The surface this binder covered ran across a loop near the target's N-terminus and the helices around it, mixing hydrophobic patches with charged side chains. The target was a MarR family transcriptional regulator from Micrococcales, a DNA-binding protein, and the binder was an antibody Fv. All structures here were computer models, and every binding outcome was a prediction drawn from them, with nothing measured.

Target sequence: MPDPSPEPRFDPLIHAPHRLRISAMLSQAGGIEFSEIQRRTGLSKSALSKHLGQLAEAGYARQAPFLRAGRSRLLVSLTETGREAYTGHVAALEKILAASRDERGST

Starting binder: VH: QVQLQQSGPELEKPGASVKISCKASGYTETFDVMNWVKQSHGKSLEWIGLIFTVAPVTSYNQKFRGKATLTVDKSSSTAYMDLLSLTSEDSAVYFCARHGLFGFIFDYWGSGTPVTVSS VL: DIELTQSPAIMSASPGEKVTMTCSASSSYDSYHWYQQKSGTSPKRWIYDTSNLASGVPGRFSGSGSGNSYSLTISSVEAEDDATYYCQQNYSGALTFGSGTKVEIK

Predicted structure:
Amino acid sequence: MPDPSPEPRFDPLIHAPHRLRISAMLSQAGGIEFSEIQRRTGLSKSALSKHLGQLAEAGYARQAPFLRAGRSRLLVSLTETGREAYTGHVAALEKILAASRDERGST
Amino acid sequence: QVQLQQSGPELEKPGASVKISCKASGYTETFDVMNWVKQSHGKSLEWIGLIFTVAPVTSYNQKFRGKATLTVDKSSSTAYMDLLSLTSEDSAVYFCARHGLFGFIFDYWGSGTPVTVSS
Amino acid sequence: DIELTQSPAIMSASPGEKVTMTCSASSSYDSYHWYQQKSGTSPKRWIYDTSNLASGVPGRFSGSGSGNSYSLTISSVEAEDDATYYCQQNYSGALTFGSGTKVEIK
Repeated sequence: MPDPSPEPRFDPLIHAPHRLRISAMLSQAGGIEFSEIQRRTGLSKSALSKHLGQLAEAGYARQAPFLRAGRSRLLVSLTETGREAYTGHVAALEKILAASRDERGST
Repeated sequence: QVQLQQSGPELEKPGASVKISCKASGYTETFDVMNWVKQSHGKSLEWIGLIFTVAPVTSYNQKFRGKATLTVDKSSSTAYMDLLSLTSEDSAVYFCARHGLFGFIFDYWGSGTPVTVSS
Repeated sequence: DIELTQSPAIMSASPGEKVTMTCSASSSYDSYHWYQQKSGTSPKRWIYDTSNLASGVPGRFSGSGSGNSYSLTISSVEAEDDATYYCQQNYSGALTFGSGTKVEIK
């Protein structure tokens, strides 16, 4: 049987603006360089490290070194648990938004 | 101004269940989030979980999974919390508290519902 | 598990004294809030996002901090400040409150 839509599960850690944006970026790729995340978000190195640290402590993200052009880089990715948490959070947001349209009627 | 009106005090026996309510009135927002907080012995505060008032989307503190169940009745603007399999450790004051979609600051609190579990 | 430790647990002060209480986390997070609770009442929003005073909070209150350590300061206490103060932070899958600091005004 194909896997159904993810169970809606609102995640307060992912819901923060920067962490939601970071999680969304990581969900679309197998990994993104730390410096690329920094460039796209505009966050300082220390702020980005803090957000990634929070995601890592929850078991949602990890960083790993890799070589590119002979230099060591950091690749950031979602864990399986992190990907499940992100998709569940998006499903929760979709459910909330759908319910709010029905409550407001056709405004 | 939002007002949160909670149901009255409960006295129960071990093993019983209780359902307490929190009715919202006044100016509310579509994405308001109702939270429940336990306060034991007038001291420590513990977050139990949250539910959206527009839809039954929840998040629970893992400590309270299986102990508490959160529901909402949109038509009456009332949130509920069921506490199951009561023990003396469940004796506390239970607050409902509210925040918006972003920023987890509880800007409105109910008056609290005392629950006493005695043999 | 993330814990918020507040210190001191209890303090006494005379009117006019400066008091400072701290809230320490086991991990660093961005958002810290403070609540005031007077005996027999529900908590009230007091300080949000580290340093912003909620509406109606007297100017003698201030909040500060970064990293793992946050504080609430009352520059010159008054009798009405007799209360318990709780810090709060967001955490993945949970919202966490500190253990509380009870301020007794003599």

Residues are numbered sequentially along each chain. At the start, the heavy chain met the target's loop at Phe10, Pro12 and His15 and its C-terminal helix around Ile96. The light chain reached target Leu13, Arg19 and the helix carrying Lys50, Gln54 and Glu57. Each step was compared with the parent sequence, the best design up to that point.

The first step swapped heavy-chain Ala55 to Arg and light-chain Tyr29 to Trp, and was predicted to strongly destabilize the complex. Ala55, in CDR-H2, had grazed target Lys95 and Ala99, so arginine may have brought like charges together. Tyr29, in CDR-L1, had rested on target Gln54 and hydrogen-bonded to Glu57 and, through its backbone, Lys50. The variant could not be placed reliably, leaving its new contacts unknown.

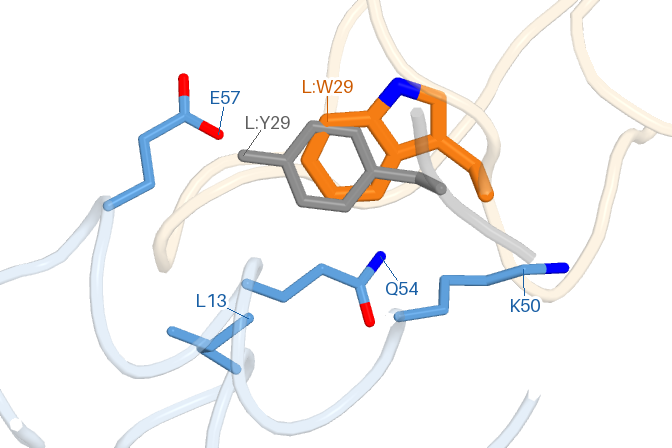
Light-chain Tyr29 to Trp near target Lys50, Gln54 and Glu57, with the old side chain gray, the new one orange and target residues blue. The close-ups each come from a single predicted structure, whose polar contacts are dashed; the text goes by what most predictions agree on, which may be fewer bonds.

Swapping heavy-chain Leu50 to Lys along with light-chain Asp30 to Glu also brought a large predicted loss of stability. Leu50 had lain against target Phe10, where a charged amine would probably be costly to bury. Asp30 had formed a salt bridge with target Arg19, and glutamate kept the charge but lengthened its reach. With no dependable model of the variant, either swap could have been responsible.

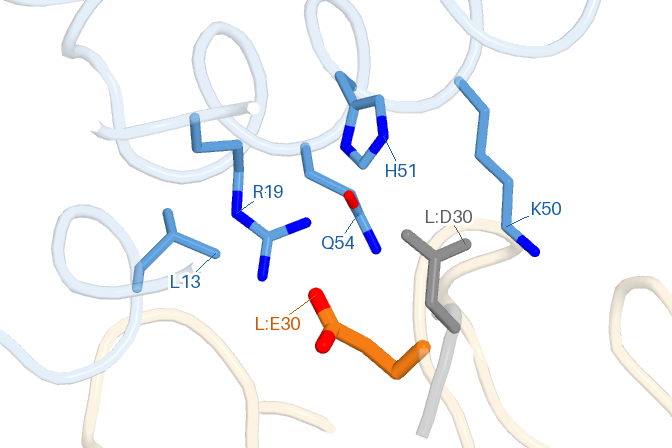
Light-chain Asp30 to Glu, overlaid on the parent's pose, near target Arg19, Lys50 and Gln54.

In CDR-H3, heavy-chain Leu101 to Asp and Phe102 to Leu were together predicted to destabilize the complex. Both original side chains had pressed against target His15, and Leu101 had also hydrogen-bonded to it through its backbone. The variant's position was uncertain, but adding a charge and removing an aromatic ring plausibly left the histidine less well covered.

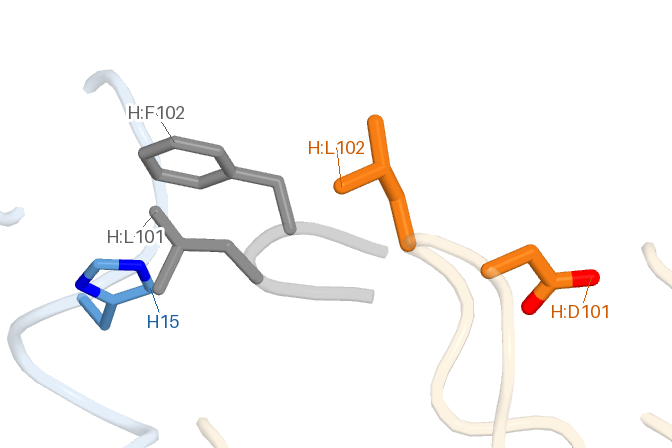
Heavy-chain Leu101 to Asp and Phe102 to Leu beside target His15.

Heavy-chain Val57 to Thr, paired with heavy-chain Phe104 to His, was predicted to destabilize the complex severely. Val57 had nestled among target Ala92, Lys95 and Ile96, while Phe104 had covered target Phe10, Pro12 and His15. Each replacement roughly preserved shape while adding polarity, which may have suited these largely nonpolar contacts poorly. No reliable structure emerged to confirm that.

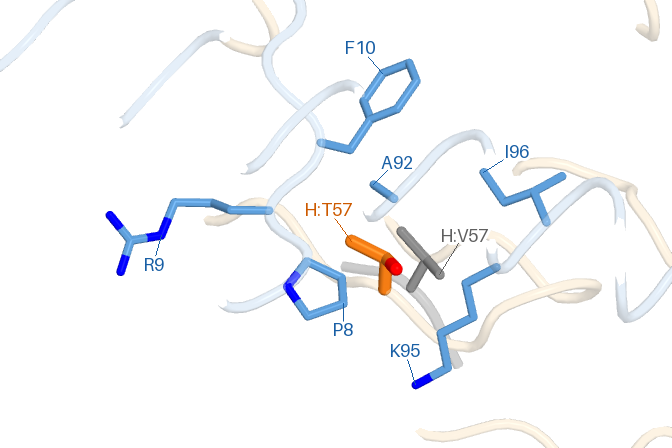
Heavy-chain Val57 to Thr, overlaid on the parent's pose, near target Phe10, Ala92, Lys95 and Ile96.

On its own, heavy-chain Val54 to Ala lowered the predicted stability of the complex. This CDR-H2 valine had leaned on target Ala99 and Glu103. The variant had no clear placement, but alanine, two methyl groups smaller, probably could not fill the same space against the helix.

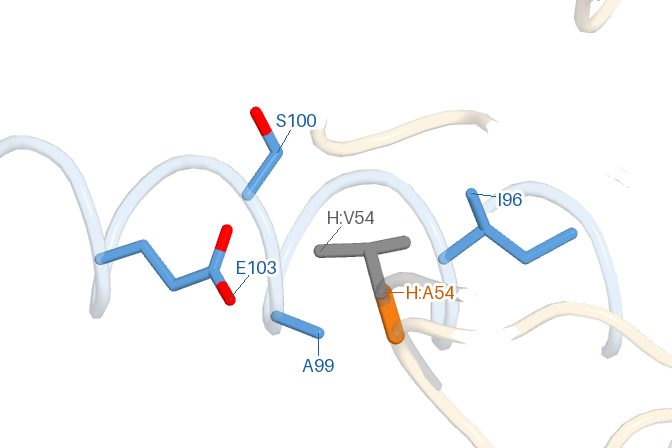
Heavy-chain Val54 to Ala near target Ile96, Ala99, Ser100 and Glu103.

The next step combined heavy-chain Thr58 to Leu with heavy-chain Ser59 to Ile, and the complex was predicted to be less stable. Thr58 had only brushed target Phe10, but Ser59 had hydrogen-bonded to that residue's backbone. An isoleucine side chain cannot make such a bond, a likely cost, although the model was too uncertain to show it.

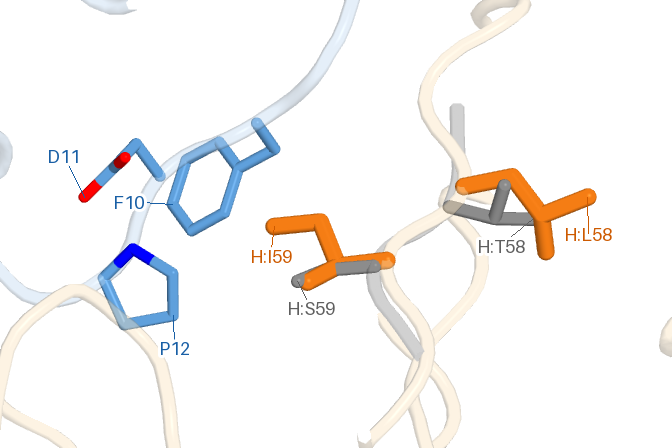
Heavy-chain Thr58 to Leu and Ser59 to Ile, overlaid on the parent's pose, beside target Phe10, Asp11 and Pro12.

A single swap, heavy-chain Phe52 to Trp, was predicted to destabilize the complex sharply. Phe52 had touched both target Phe10 and Ile96, bridging the loop and the C-terminal helix. The variant found no convincing fit. Since tryptophan is also aromatic, its larger size or different shape was the likely problem.

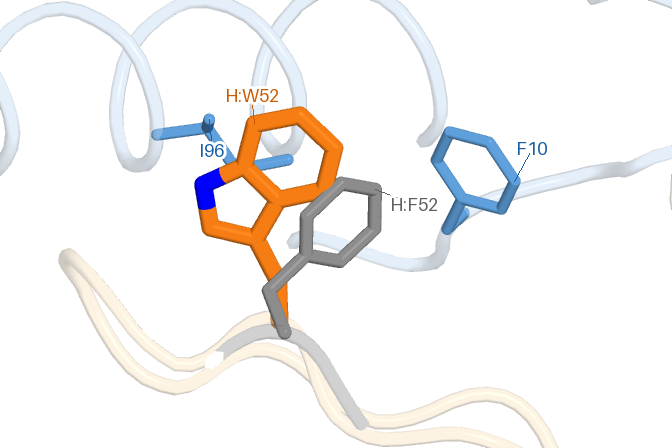
Heavy-chain Phe52 to Trp, overlaid on the parent's pose, with target Phe10 and Ile96.

Changing light-chain Tyr29 to Asp was predicted to stabilize the complex. The tyrosine's contacts with target Lys50, Gln54 and Glu57 gave way to a salt bridge with target Arg19. Elsewhere, heavy-chain Thr58 gained a backbone-to-backbone hydrogen bond with target Phe10. A short acidic side chain seemed to suit the neighborhood of the target's Arg19 and Lys50, and this variant became the parent sequence.

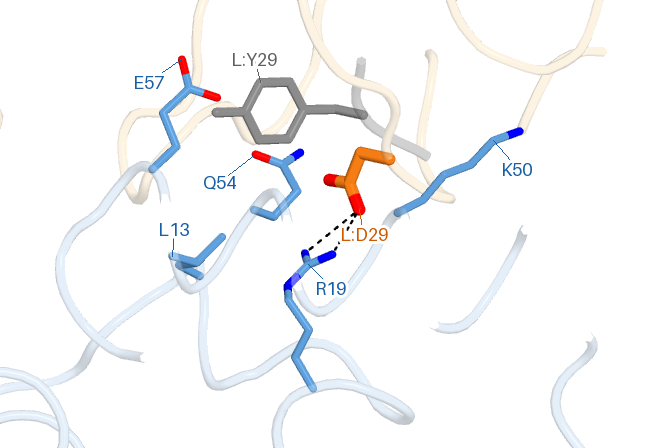
Light-chain Tyr29 to Asp among target Arg19, Lys50, Gln54 and Glu57.

Heavy-chain Phe102 to Trp and light-chain Ser92 to Tyr, made together, were predicted to stabilize the complex further. In the current parent, Phe102 only skimmed target His15, whereas tryptophan spread across His15, Ala16 and Pro17. Ser92, in CDR-L3, had been in marginal contact with target Leu13, Glu57 and Ala58, and tyrosine settled against Glu57. Both larger rings appeared to fill out loose contacts, though their contributions could not be separated. Both were carried forward.

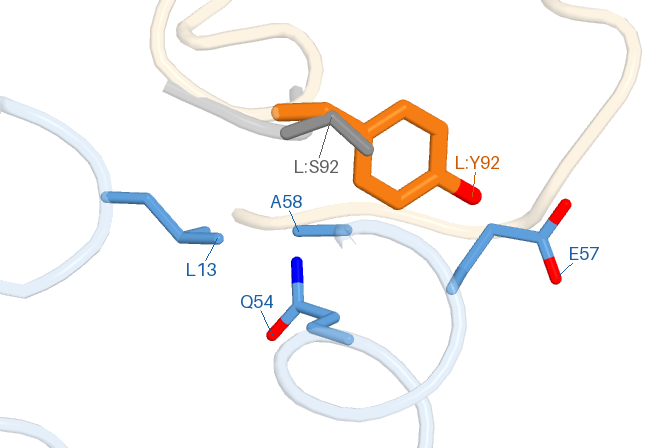
Light-chain Ser92 to Tyr near target Leu13, Gln54, Glu57 and Ala58.

A steep drop in predicted stability followed heavy-chain Pro56 to Tyr with light-chain Asp29 to Glu. Pro56 had rested on target Lys95, and its rigid ring may have helped shape CDR-H2. Asp29 by now only grazed target Lys50 and Gln54, with its Arg19 salt bridge absent from this parent's model. The variant could not be positioned reliably, and the old contacts did not explain so large a drop.

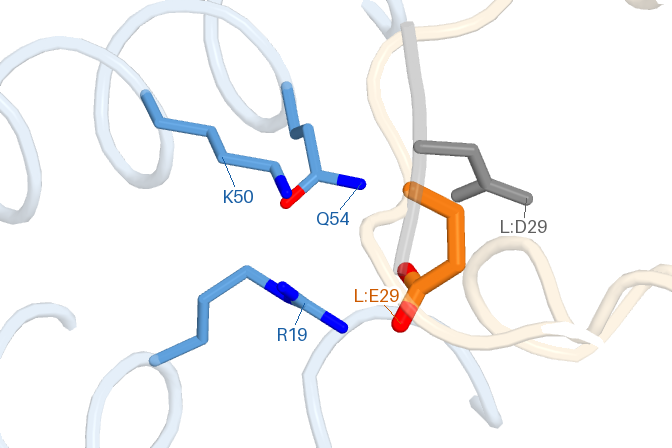
Light-chain Asp29 to Glu, overlaid on the parent's pose, near target Arg19, Lys50 and Gln54.

Swapping heavy-chain Trp102 to Thr and light-chain Asp30 to Ser was predicted to leave the complex far less stable. The step removed both the broad ring lying over target His15, Ala16 and Pro17 and the charge paired with target Arg19. Either loss could have mattered, and no trustworthy model showed what the small polar replacements touched.

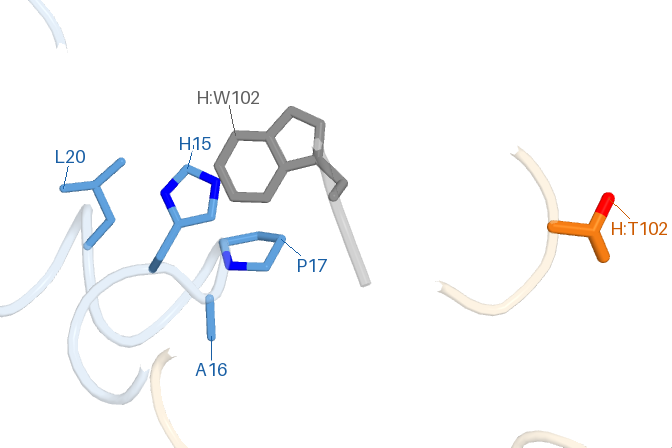
Heavy-chain Trp102 to Thr, overlaid on the parent's pose, near target His15, Ala16, Pro17 and Leu20.

In CDR-L3, light-chain Gly93 to Asp together with Leu95 to Asp was predicted to destabilize the complex greatly. Both original residues had lightly touched target Pro12, and Gly93 had also brushed Leu13. The variant's placement was unresolved, but two carboxylates would probably be unwelcome beside those nonpolar residues and the target's acidic Asp11.

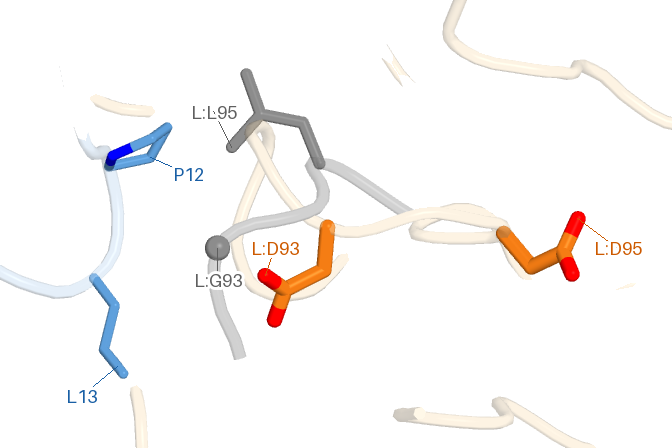
Light-chain Gly93 to Asp and Leu95 to Asp, overlaid on the parent's pose, beside target Pro12 and Leu13.

Heavy-chain Val57 to Pro with heavy-chain Trp102 to Val was likewise predicted to be strongly destabilizing. Proline may have distorted the backbone where Val57 met target Ala92, Lys95 and Ile96, and valine offered much less surface than tryptophan for target His15, Ala16 and Pro17. These remained inferences, since the variant had no well-defined position.

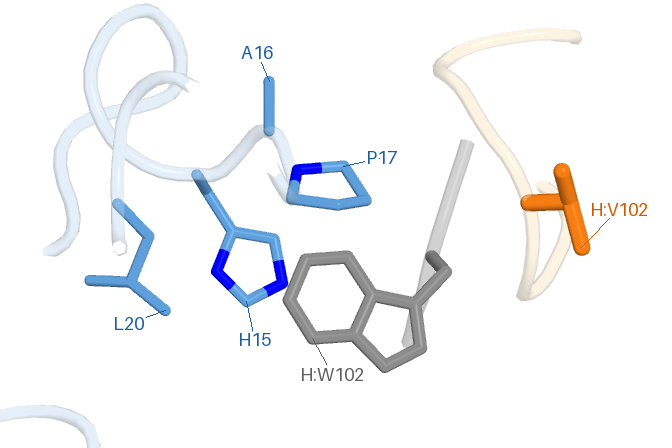
Heavy-chain Trp102 to Val, overlaid on the parent's pose, near target His15, Ala16, Pro17 and Leu20.

Heavy-chain Val54 to Ala then came up again, alone, and in this parent sequence it was predicted to destabilize the complex heavily. The valine now sat against target Ile96, Ala99 and Ser100. Once more the variant could not be placed, but the result reinforced the idea that this spot needed more bulk than alanine supplied.

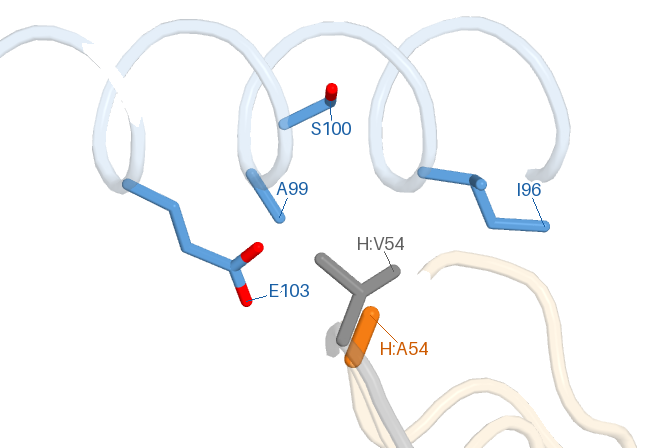
Heavy-chain Val54 to Ala beside target Ile96, Ala99, Ser100 and Glu103.

Light-chain Asn90 to Leu and Gly93 to Arg were jointly predicted to stabilize the complex. Asn90 had touched target Pro12 and hydrogen-bonded to its backbone. Leucine gave up that bond but covered both Pro12 and Leu13. Where glycine had made only glancing contact, arginine reached target Asp11 and Tyr60 and hydrogen-bonded to the tyrosine. Its positive charge may also have suited Asp11, although no salt bridge was seen. Heavy-chain Phe104 lost its contacts with target Phe10 and His15, but the net gain put both swaps into the parent sequence.

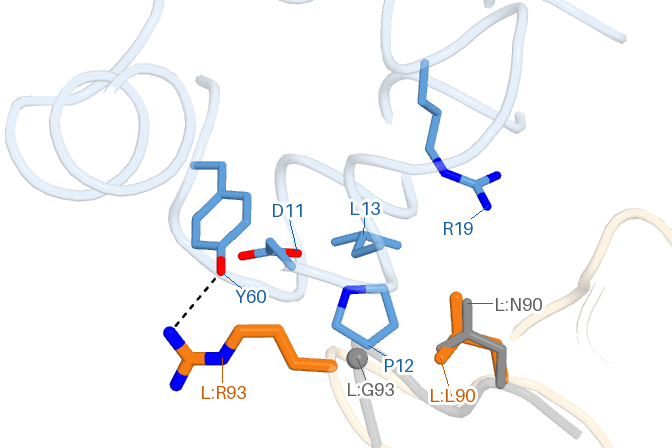
Light-chain Asn90 to Leu and Gly93 to Arg near target Asp11, Pro12, Leu13 and Tyr60.

Combining heavy-chain Thr30 to Asn with heavy-chain Val54 to Ala was predicted to destabilize the complex. In CDR-H1, asparagine sat against target Ser100, which threonine had only skimmed. Alanine, however, merely grazed target Ala99, where valine had pressed on both Ile96 and Ala99. Other contacts shifted in both directions, and the bond between heavy-chain Thr58 and target Phe10 disappeared. Given its earlier results alone, the Val54 swap was the likelier cause, and the parent sequence stayed unchanged.

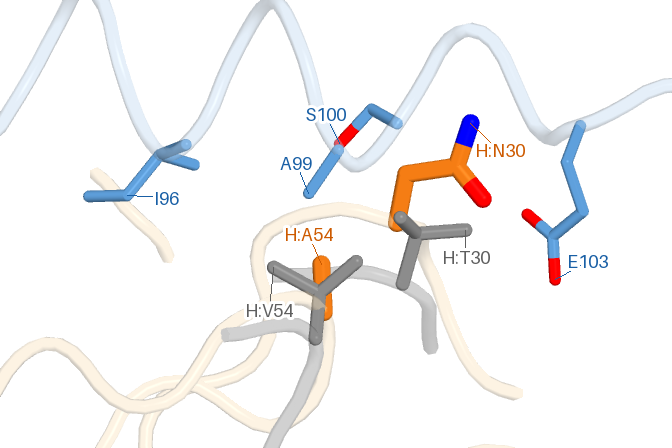
Heavy-chain Thr30 to Asn and Val54 to Ala near target Ile96, Ala99, Ser100 and Glu103.

The best design overall therefore carried heavy-chain Phe102 to Trp and light-chain Tyr29 to Asp, Asn90 to Leu, Ser92 to Tyr and Gly93 to Arg. It was predicted to form a far more stable complex than the starting binder, with moderate confidence in the modeled interface.

Final binder: VH: QVQLQQSGPELEKPGASVKISCKASGYTETFDVMNWVKQSHGKSLEWIGLIFTVAPVTSYNQKFRGKATLTVDKSSSTAYMDLLSLTSEDSAVYFCARHGLWGFIFDYWGSGTPVTVSS VL: DIELTQSPAIMSASPGEKVTMTCSASSSDDSYHWYQQKSGTSPKRWIYDTSNLASGVPGRFSGSGSGNSYSLTISSVEAEDDATYYCQQLYYRALTFGSGTKVEIK

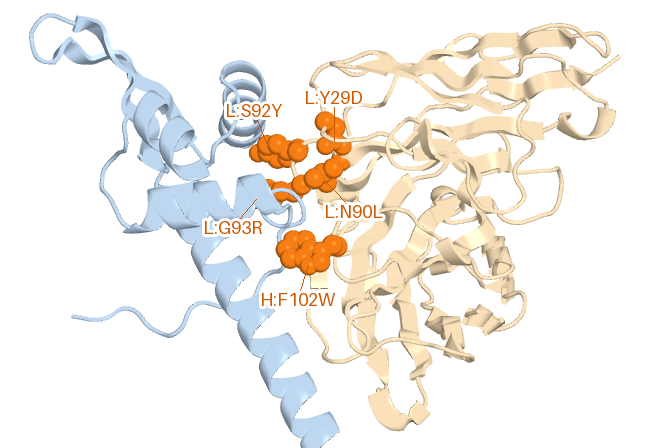
The whole final complex, with the target pale blue, the binder pale orange and side chains that differ from the start as orange spheres.

For this target, the predictions favored closely fitted hydrophobic side chains over its Phe10 and the helix around its Ile96, supplied by heavy-chain Phe31, Leu50, Phe52, Val54 and Val57. Shrinking Val54 or enlarging Phe52 was unfavorable even as a lone swap. Heavy-chain Thr58 and Ser59 held the target loop through hydrogen bonds to its backbone. Target His15, Ala16 and Pro17 appeared to prefer a broad aromatic at heavy-chain 102, with Leu101 and Phe104 nearby.

On the light chain, the predictions favored aspartate at 29 and 30, near target Arg19 and Lys50, although the exact pairings shifted and Asp30 ended up bridging to Lys50. They also favored leucine at 90 over target Pro12 and Leu13, tyrosine at 92 against target Glu57 and Ala58, and arginine at 93 reaching target Asp11 and Tyr60. The changes to avoid, on the weaker evidence of paired swaps, were added polarity in the heavy chain's hydrophobic contacts, small side chains at heavy-chain 102, glutamate in place of the light-chain aspartates, and acidic groups beside target Pro12.